Engineer: The target is the putative esterase VC_A0580 from Vibrio cholerae: MSIWNKPISLEILNATSKNTLIEHLNIIYTEVTENSISATMPVCHFTHQPLGMLHGGASVVLAETLGSVAANFSVGEDAYCVGLDINANHVRAMREGLVTGTAVPLHIGVSTQVWQIEIKDEQGRLVCISRLTVAVKRSRPNQAKPVAEV

The starting binder is a nanobody: QWQLVESGGGLVQAGGSLRLSCTASGRTGIIYMMGWYRQTAGNEREWVAYIFSSGSINYADSVKGRFTISRDNAKNTVYLQMNSLKPEDTAVYYCAALVSEPVPGGYGRIDFSWGQGTPVTVSS

Here is the predicted structure of the unmutated complex.
Amino acid sequence: MSIWNKPISLEILNATSKNTLIEHLNIIYTEVTENSISATMPVCHFTHQPLGMLHGGASVVLAETLGSVAANFSVGEDAYCVGLDINANHVRAMREGLVTGTAVPLHIGVSTQVWQIEIKDEQGRLVCISRLTVAVKRSRPNQAKPVAEV
Amino acid sequence: QWQLVESGGGLVQAGGSLRLSCTASGRTGIIYMMGWYRQTAGNEREWVAYIFSSGSINYADSVKGRFTISRDNAKNTVYLQMNSLKPEDTAVYYCAALVSEPVPGGYGRIDFSWGQGTPVTVSS
């Protein structure tokens, strides 16, 4: 069964990236499954750190993006998610190519969620592993009203 | 907050046509997508048609060739032309938009905003 409680597709996700840091780093969503979201990010001059390697912070932007989007689509219209903490372990240097990040849930609770994001190179080798913790906050109910008058 | 106002629903005989319209108004933020979602009395729900700010259009298989979505960017309005209506098209049709929206105590979020719904009844 799908964990998503809002309509979700690659076209919907990529539309939200326009005129943001996500677009600026050329992060592209590539796959949505019943329990995961994946995106690519290039390793090139605008994601490099000064020595010409993938910037660890760019990896964290990719991880935060995936985890926060996944969390927000996993809750209904009566709630929203706020990021509390992200951590990351950088385990492989890269100079070029693409990385692919995938967010999967570790915990989807009433008040908190934890998402794991694995970022891998083109050979499937781990580059960065992250956990994003979010708080689930209640918002006002959905404003759409049932109007079924015949 | 974003407000969506639909119009154009009603009662029509099978084979007839209706045109729905939806106008979006908001104080801040961006509209990424607008379209229609419908829900029947049996609680079957489906996206019917939607159009992205890029101009990309999607239709549910059940309405392809019969329904046409269009947008008037100057008015922030989308239209759904529904032709060759069938009894199974009977539903409450909700305008929906994917928008940015502020949230209390934090950053904005991107989420769906929904209209109040407009009933469409297709008699056999």

Where do they meet?

Analyst: Numbering each chain sequentially, the site includes the target's K6 and P7 loop, a helix carrying E11, I12, A15 and T16, and residues between N72 and V82. All structures and outcomes here are computed, so real binding may differ. Each design modifies the template, meaning the best design so far.

Engineer: Is F52L in CDR2 good or bad for binding?

Analyst: Bad, by prediction. The binder's F52 lies against target E11, I12 and A15, and with leucine no reliable binding arrangement emerges. The broad ring probably covers this helix better than a branched side chain can. F52 stays.

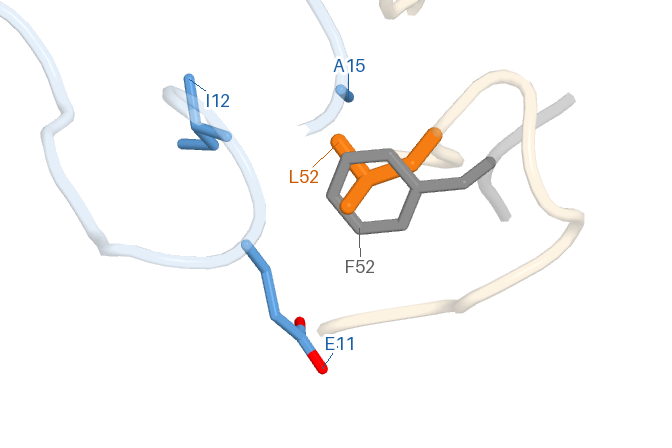
F52L is shown with the old side chain in gray, the new in orange, and target E11, I12 and A15 in blue. Here and below, any dashes link polar atoms that lie close in one sampled model; the text goes by what most predictions agree on, which may be fewer bonds.

Engineer: Would R109A in CDR3 hurt how the binder sticks?

Analyst: Probably, though the prediction leaves some doubt. Arginine sits near the like charge of target K6 but also leans on target Y80. With alanine, the binder's placement is uncertain, perhaps because a methyl group offers Y80 too little. The template is unchanged.

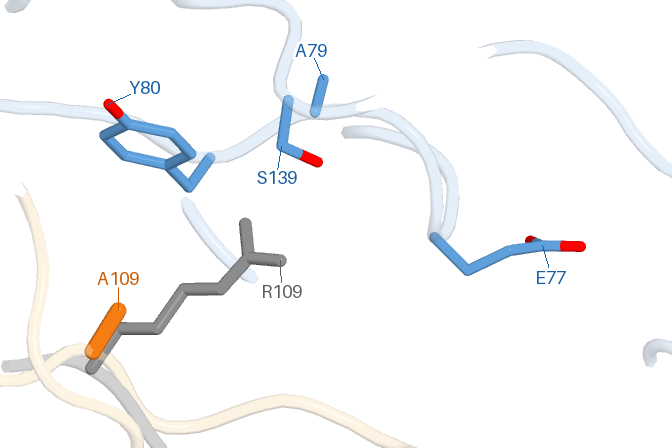
R109A is shown with target E77, A79, Y80 and S139.

Engineer: Does F112W in CDR3 make it stickier?

Analyst: No, it is predicted to be less sticky. Phenylalanine rests against target K6 and P7, while the tryptophan design has no convincing fit. The larger ring may be hard to accommodate, and F112 stays.

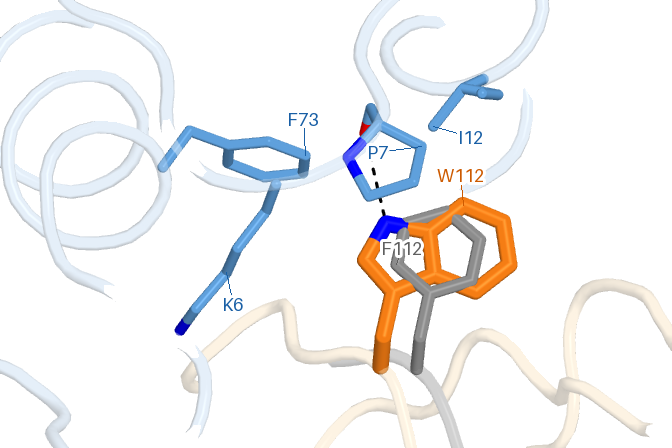
F112W is shown with target K6, P7, I12 and F73.

Engineer: In which direction does I110T in CDR3 push binding?

Analyst: Downward, as modelled. Isoleucine contacts target T16, and with threonine the complex is poorly defined. Threonine keeps the branching but is smaller and more polar, so it may cover T16 less well. I110 stays.

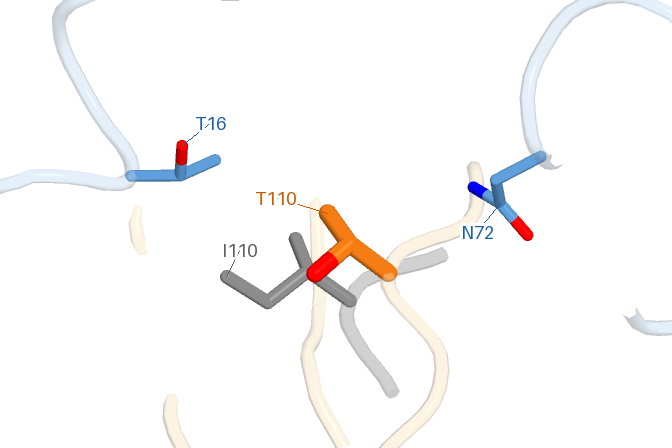
I110T is shown with target T16 and N72.

Engineer: Good or bad for binding: Y32T in CDR1?

Analyst: Predicted to be bad. Tyrosine lies across target A15 and T16, which the short threonine probably cannot span. The binder can no longer be placed reliably, so Y32 remains.

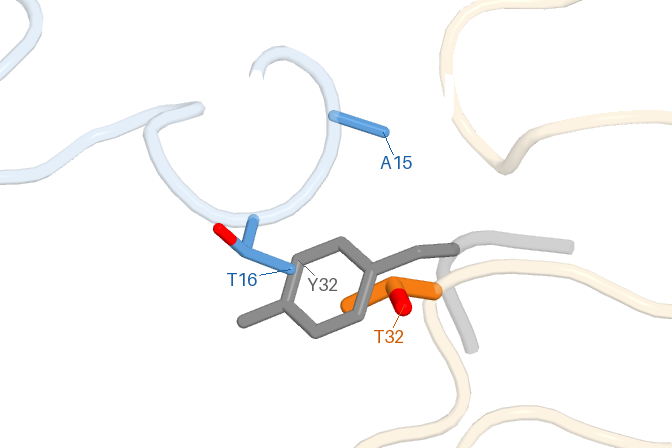
Y32T is shown with target A15 and T16.

Engineer: Would S53D and S54D in CDR2, with P102A in CDR3, hurt?

Analyst: No, they are expected to help, and this becomes the template. Neither serine has a lasting target contact, whereas both aspartates just reach target K18, whose positive charge may attract them. Position 102 makes no consistent contact before or after.

The binder also shifts. Its L98 meets target I12 and its Y107 hydrogen-bonds to target E64, while it loses the contacts of W47 with target P7, F52 with I12, and S56 with E11. No single substitution can take the credit.

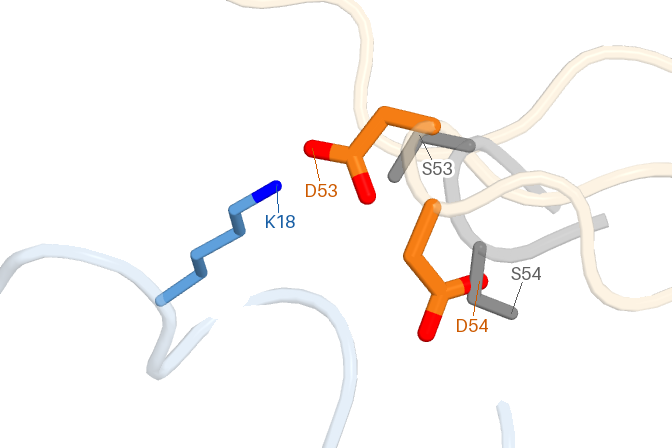
S53D and S54D are shown with target K18.

Engineer: Does M33L in CDR1, with V103S and P104G in CDR3, make it stickier?

Analyst: No, about equally sticky by prediction, so the template stands. Either residue at 33 grazes target I12. Position 103 trades its contact with target Y80 for a faint one with V82, and glycine loses proline's light touch on both. The binder moves, losing Y107's bond to target E64 but gaining hydrogen bonds to target N142 and A148, which may compensate.

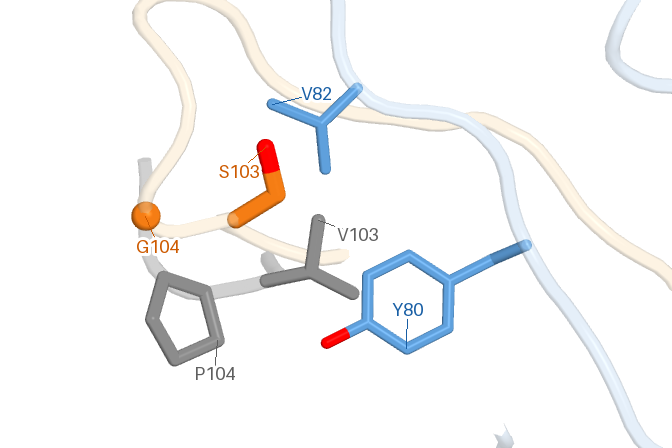
V103S and P104G are shown with target Y80 and V82.

Engineer: Which way do L98F, G105Y and I110Q, all in CDR3, push binding?

Analyst: Nowhere much; predicted binding stays put, as does the template. F98 extends leucine's contact with target I12 to T16 and F73. Y105 brushes target Y80 and V82, where glycine brushes only V82. Q110 retains isoleucine's contact with target T16 and its backbone hydrogen bonds to K6 and N72. As the binder shifts, its E101 gains a salt bridge with target R140 and its Y107 leaves target E64 and V82, so gains and losses may cancel.

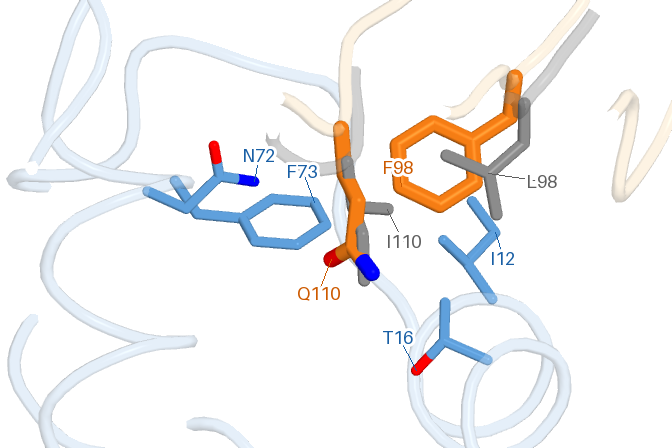
I110Q and L98F are shown with target I12, T16, N72 and F73.

Engineer: Is E101L in CDR3 good or bad?

Analyst: Neither, as computed, and it is not kept. Neither side chain steadily engages the target in this template, which may be why removing the charge matters little. Elsewhere, contacts form with target A144 and K145, while some with K6 and P7 disappear.

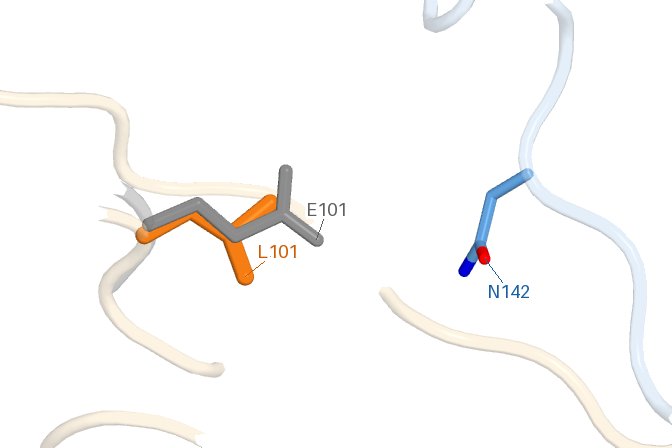
E101L is shown with target N142.

Engineer: Would I110L hurt?

Analyst: Yes, it is predicted to hurt, so I110 stays. Leucine preserves the backbone bonds to target K6 and N72 and the contact with T16, and even reaches F73. These local contacts don't explain the decline. Losses elsewhere might contribute, including binder L98 against target I12 and binder R109's bond to the backbone of target E77.

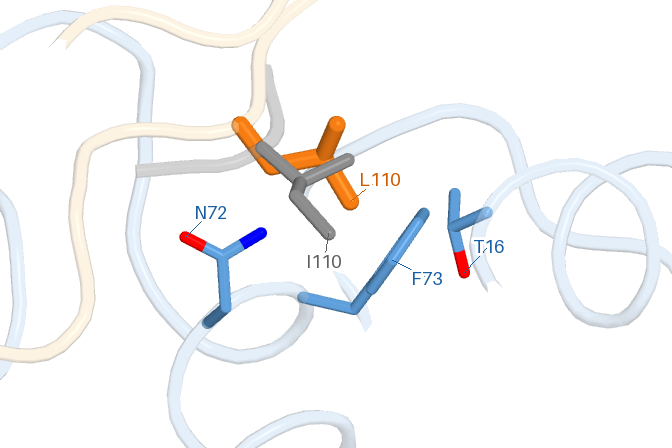
I110L is shown with target T16, N72 and F73.

Engineer: Does D111N in CDR3 make the binder stickier?

Analyst: Yes, stickier in the prediction, and it becomes the template. Aspartate forms a salt bridge with target K6. Asparagine hydrogen-bonds to K6 instead, and also rests against target E77 and bonds to its backbone. The amide can donate a hydrogen bond and brings no negative charge toward E77, which probably suits this spot. Binder F52 also regains target I12.

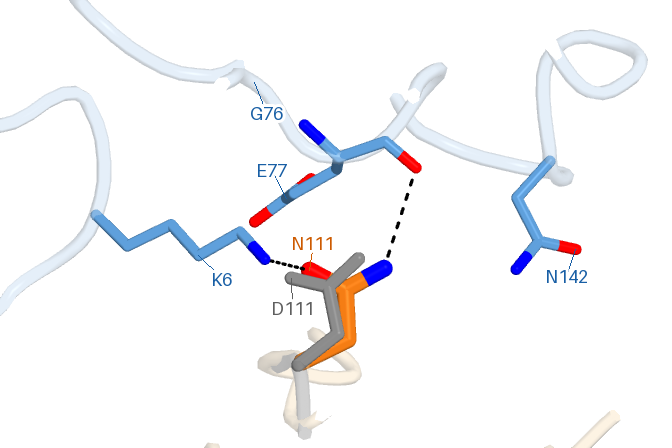
D111N is shown with target K6, G76, E77 and N142.

Engineer: In which direction does R109N push binding?

Analyst: Upward, by prediction, so it is carried forward. Here arginine lies against target Y80 and hydrogen-bonds to S139 and the backbones of E77 and A79. Asparagine keeps only the Y80 contact, and the binder shifts, losing L98's contact with target I12 and I110's bond to target K6. The contacts don't account for the gain. Possibly asparagine avoids a positive charge near K6 while offering Y80 more than alanine does.

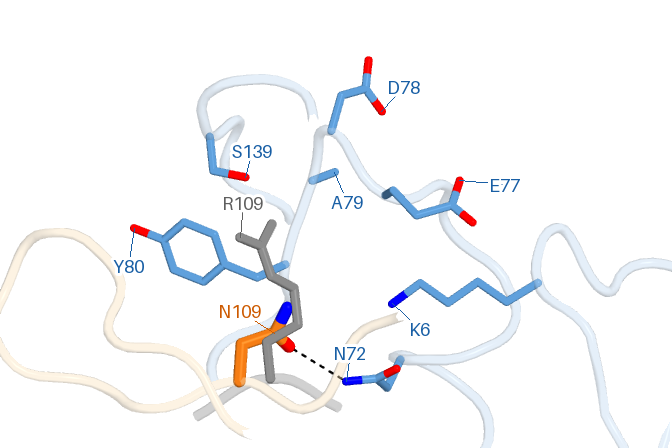
R109N is shown with target residues including K6, E77, A79, Y80 and S139.

Engineer: Good or bad on this template: F112W?

Analyst: Bad again, as modelled, so F112 stays. Phenylalanine now nestles among target K6, P7, I12 and E77. Tryptophan adds a hydrogen bond to the P7 backbone but loses E77. The binder moves, parting its Y37 from target P7 and breaking I110's backbone bond to target N72. Both results suggest the ring is too bulky.

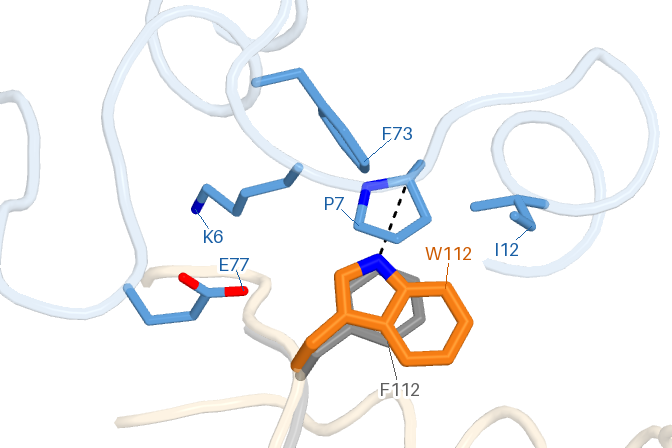
F112W is shown with target K6, P7, I12, F73 and E77.

Engineer: Would F52H hurt how it sticks?

Analyst: Yes, it is predicted to hurt badly, and is dropped. Where phenylalanine covers target E11, I12 and A15, histidine only skims A15. The binder repositions, losing contacts with target P7, N72 and Y80 despite new ones near the target's C-terminus. Together with F52L, this suggests the helix favors a ring that is both large and nonpolar.

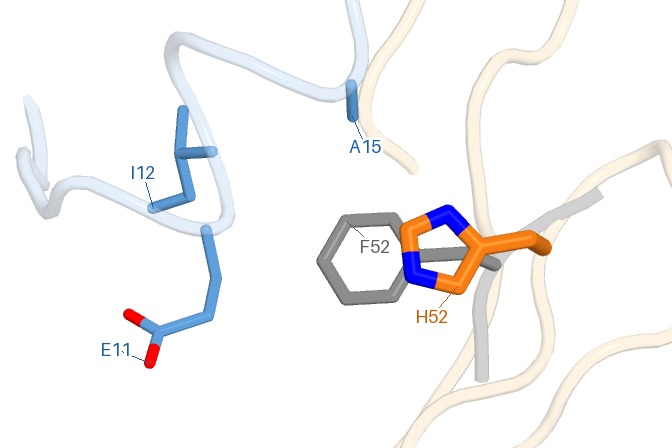
F52H is shown with target E11, I12 and A15.

Engineer: Does Y50K in CDR2, with P104L and F112I, make it stickier?

Analyst: No, far less sticky by prediction, so the template stands. Y50 lightly touches target S9 and E11, P104 sits against target Y80 with a backbone hydrogen bond, and F112 contacts target K6, P7, I12 and E77. After the substitutions, no dependable complex emerges. Losing proline's rigidity or phenylalanine's ring could matter, but their effects can't be separated from each other or from Y50K.

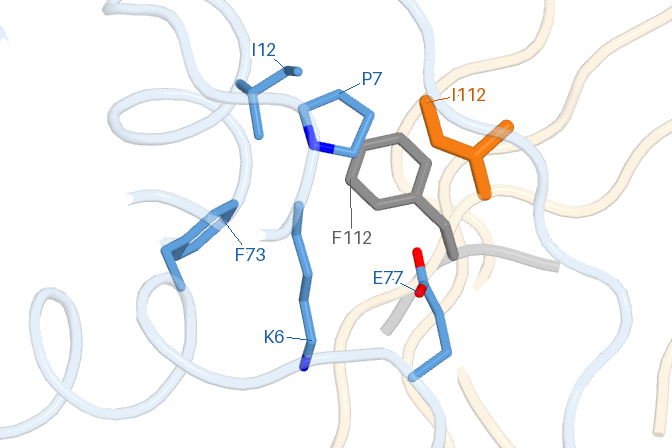
F112I is shown with target K6, P7, I12, F73 and E77.

Engineer: Which way does D54Y push binding?

Analyst: Downward, as computed, so D54 stays. In this template, aspartate forms a salt bridge with target K18. Tyrosine instead lies along target A15 and K18 and hydrogen-bonds to E11. The shifted binder gains further bonds to E11, but its I110 loses target N72 and its F112 loses target K6. The new contacts apparently don't repay those losses and the missing charge pair.

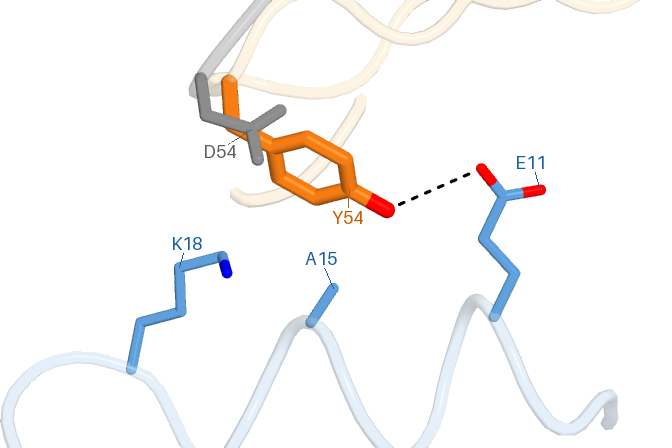
D54Y is shown with target E11, A15 and K18.

Engineer: Which design is best overall?

Analyst: The one carrying S53D, S54D, P102A, R109N and D111N: QWQLVESGGGLVQAGGSLRLSCTASGRTGIIYMMGWYRQTAGNEREWVAYIFDDGSINYADSVKGRFTISRDNAKNTVYLQMNSLKPEDTAVYYCAALVSEAVPGGYGNINFSWGQGTPVTVSS

It is predicted to bind far better than the start, with moderate confidence in its interface.

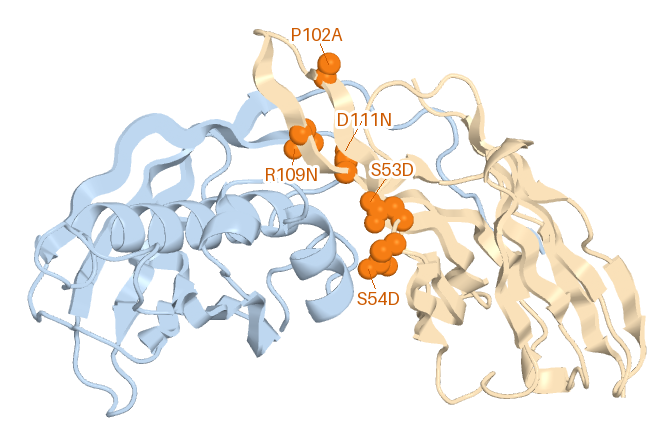
The final complex shows the target in pale blue, the binder in pale orange, and side chains that differ from the start as orange spheres.

Engineer: What does this target want from a binder?

Analyst: The predictions favor well-fitted aromatic and nonpolar side chains along the target's helix and neighboring loop: binder F52 over target E11, I12 and A15, binder Y32 and I110 at target T16, and binder F112 among target K6, P7, I12 and E77. Around these, they favor aspartate at 54 facing target K18, with D53 alongside, though its own contribution is not isolated. Neutral asparagines are preferred at 109, beside target Y80, and at 111, between target K6 and E77.

They disfavor leucine or histidine at 52, threonine at 32, threonine or leucine at 110, tryptophan at 112, tyrosine at 54, and probably alanine at 109. Matching shape and charge appears to serve predicted binding better than simply adding contacts.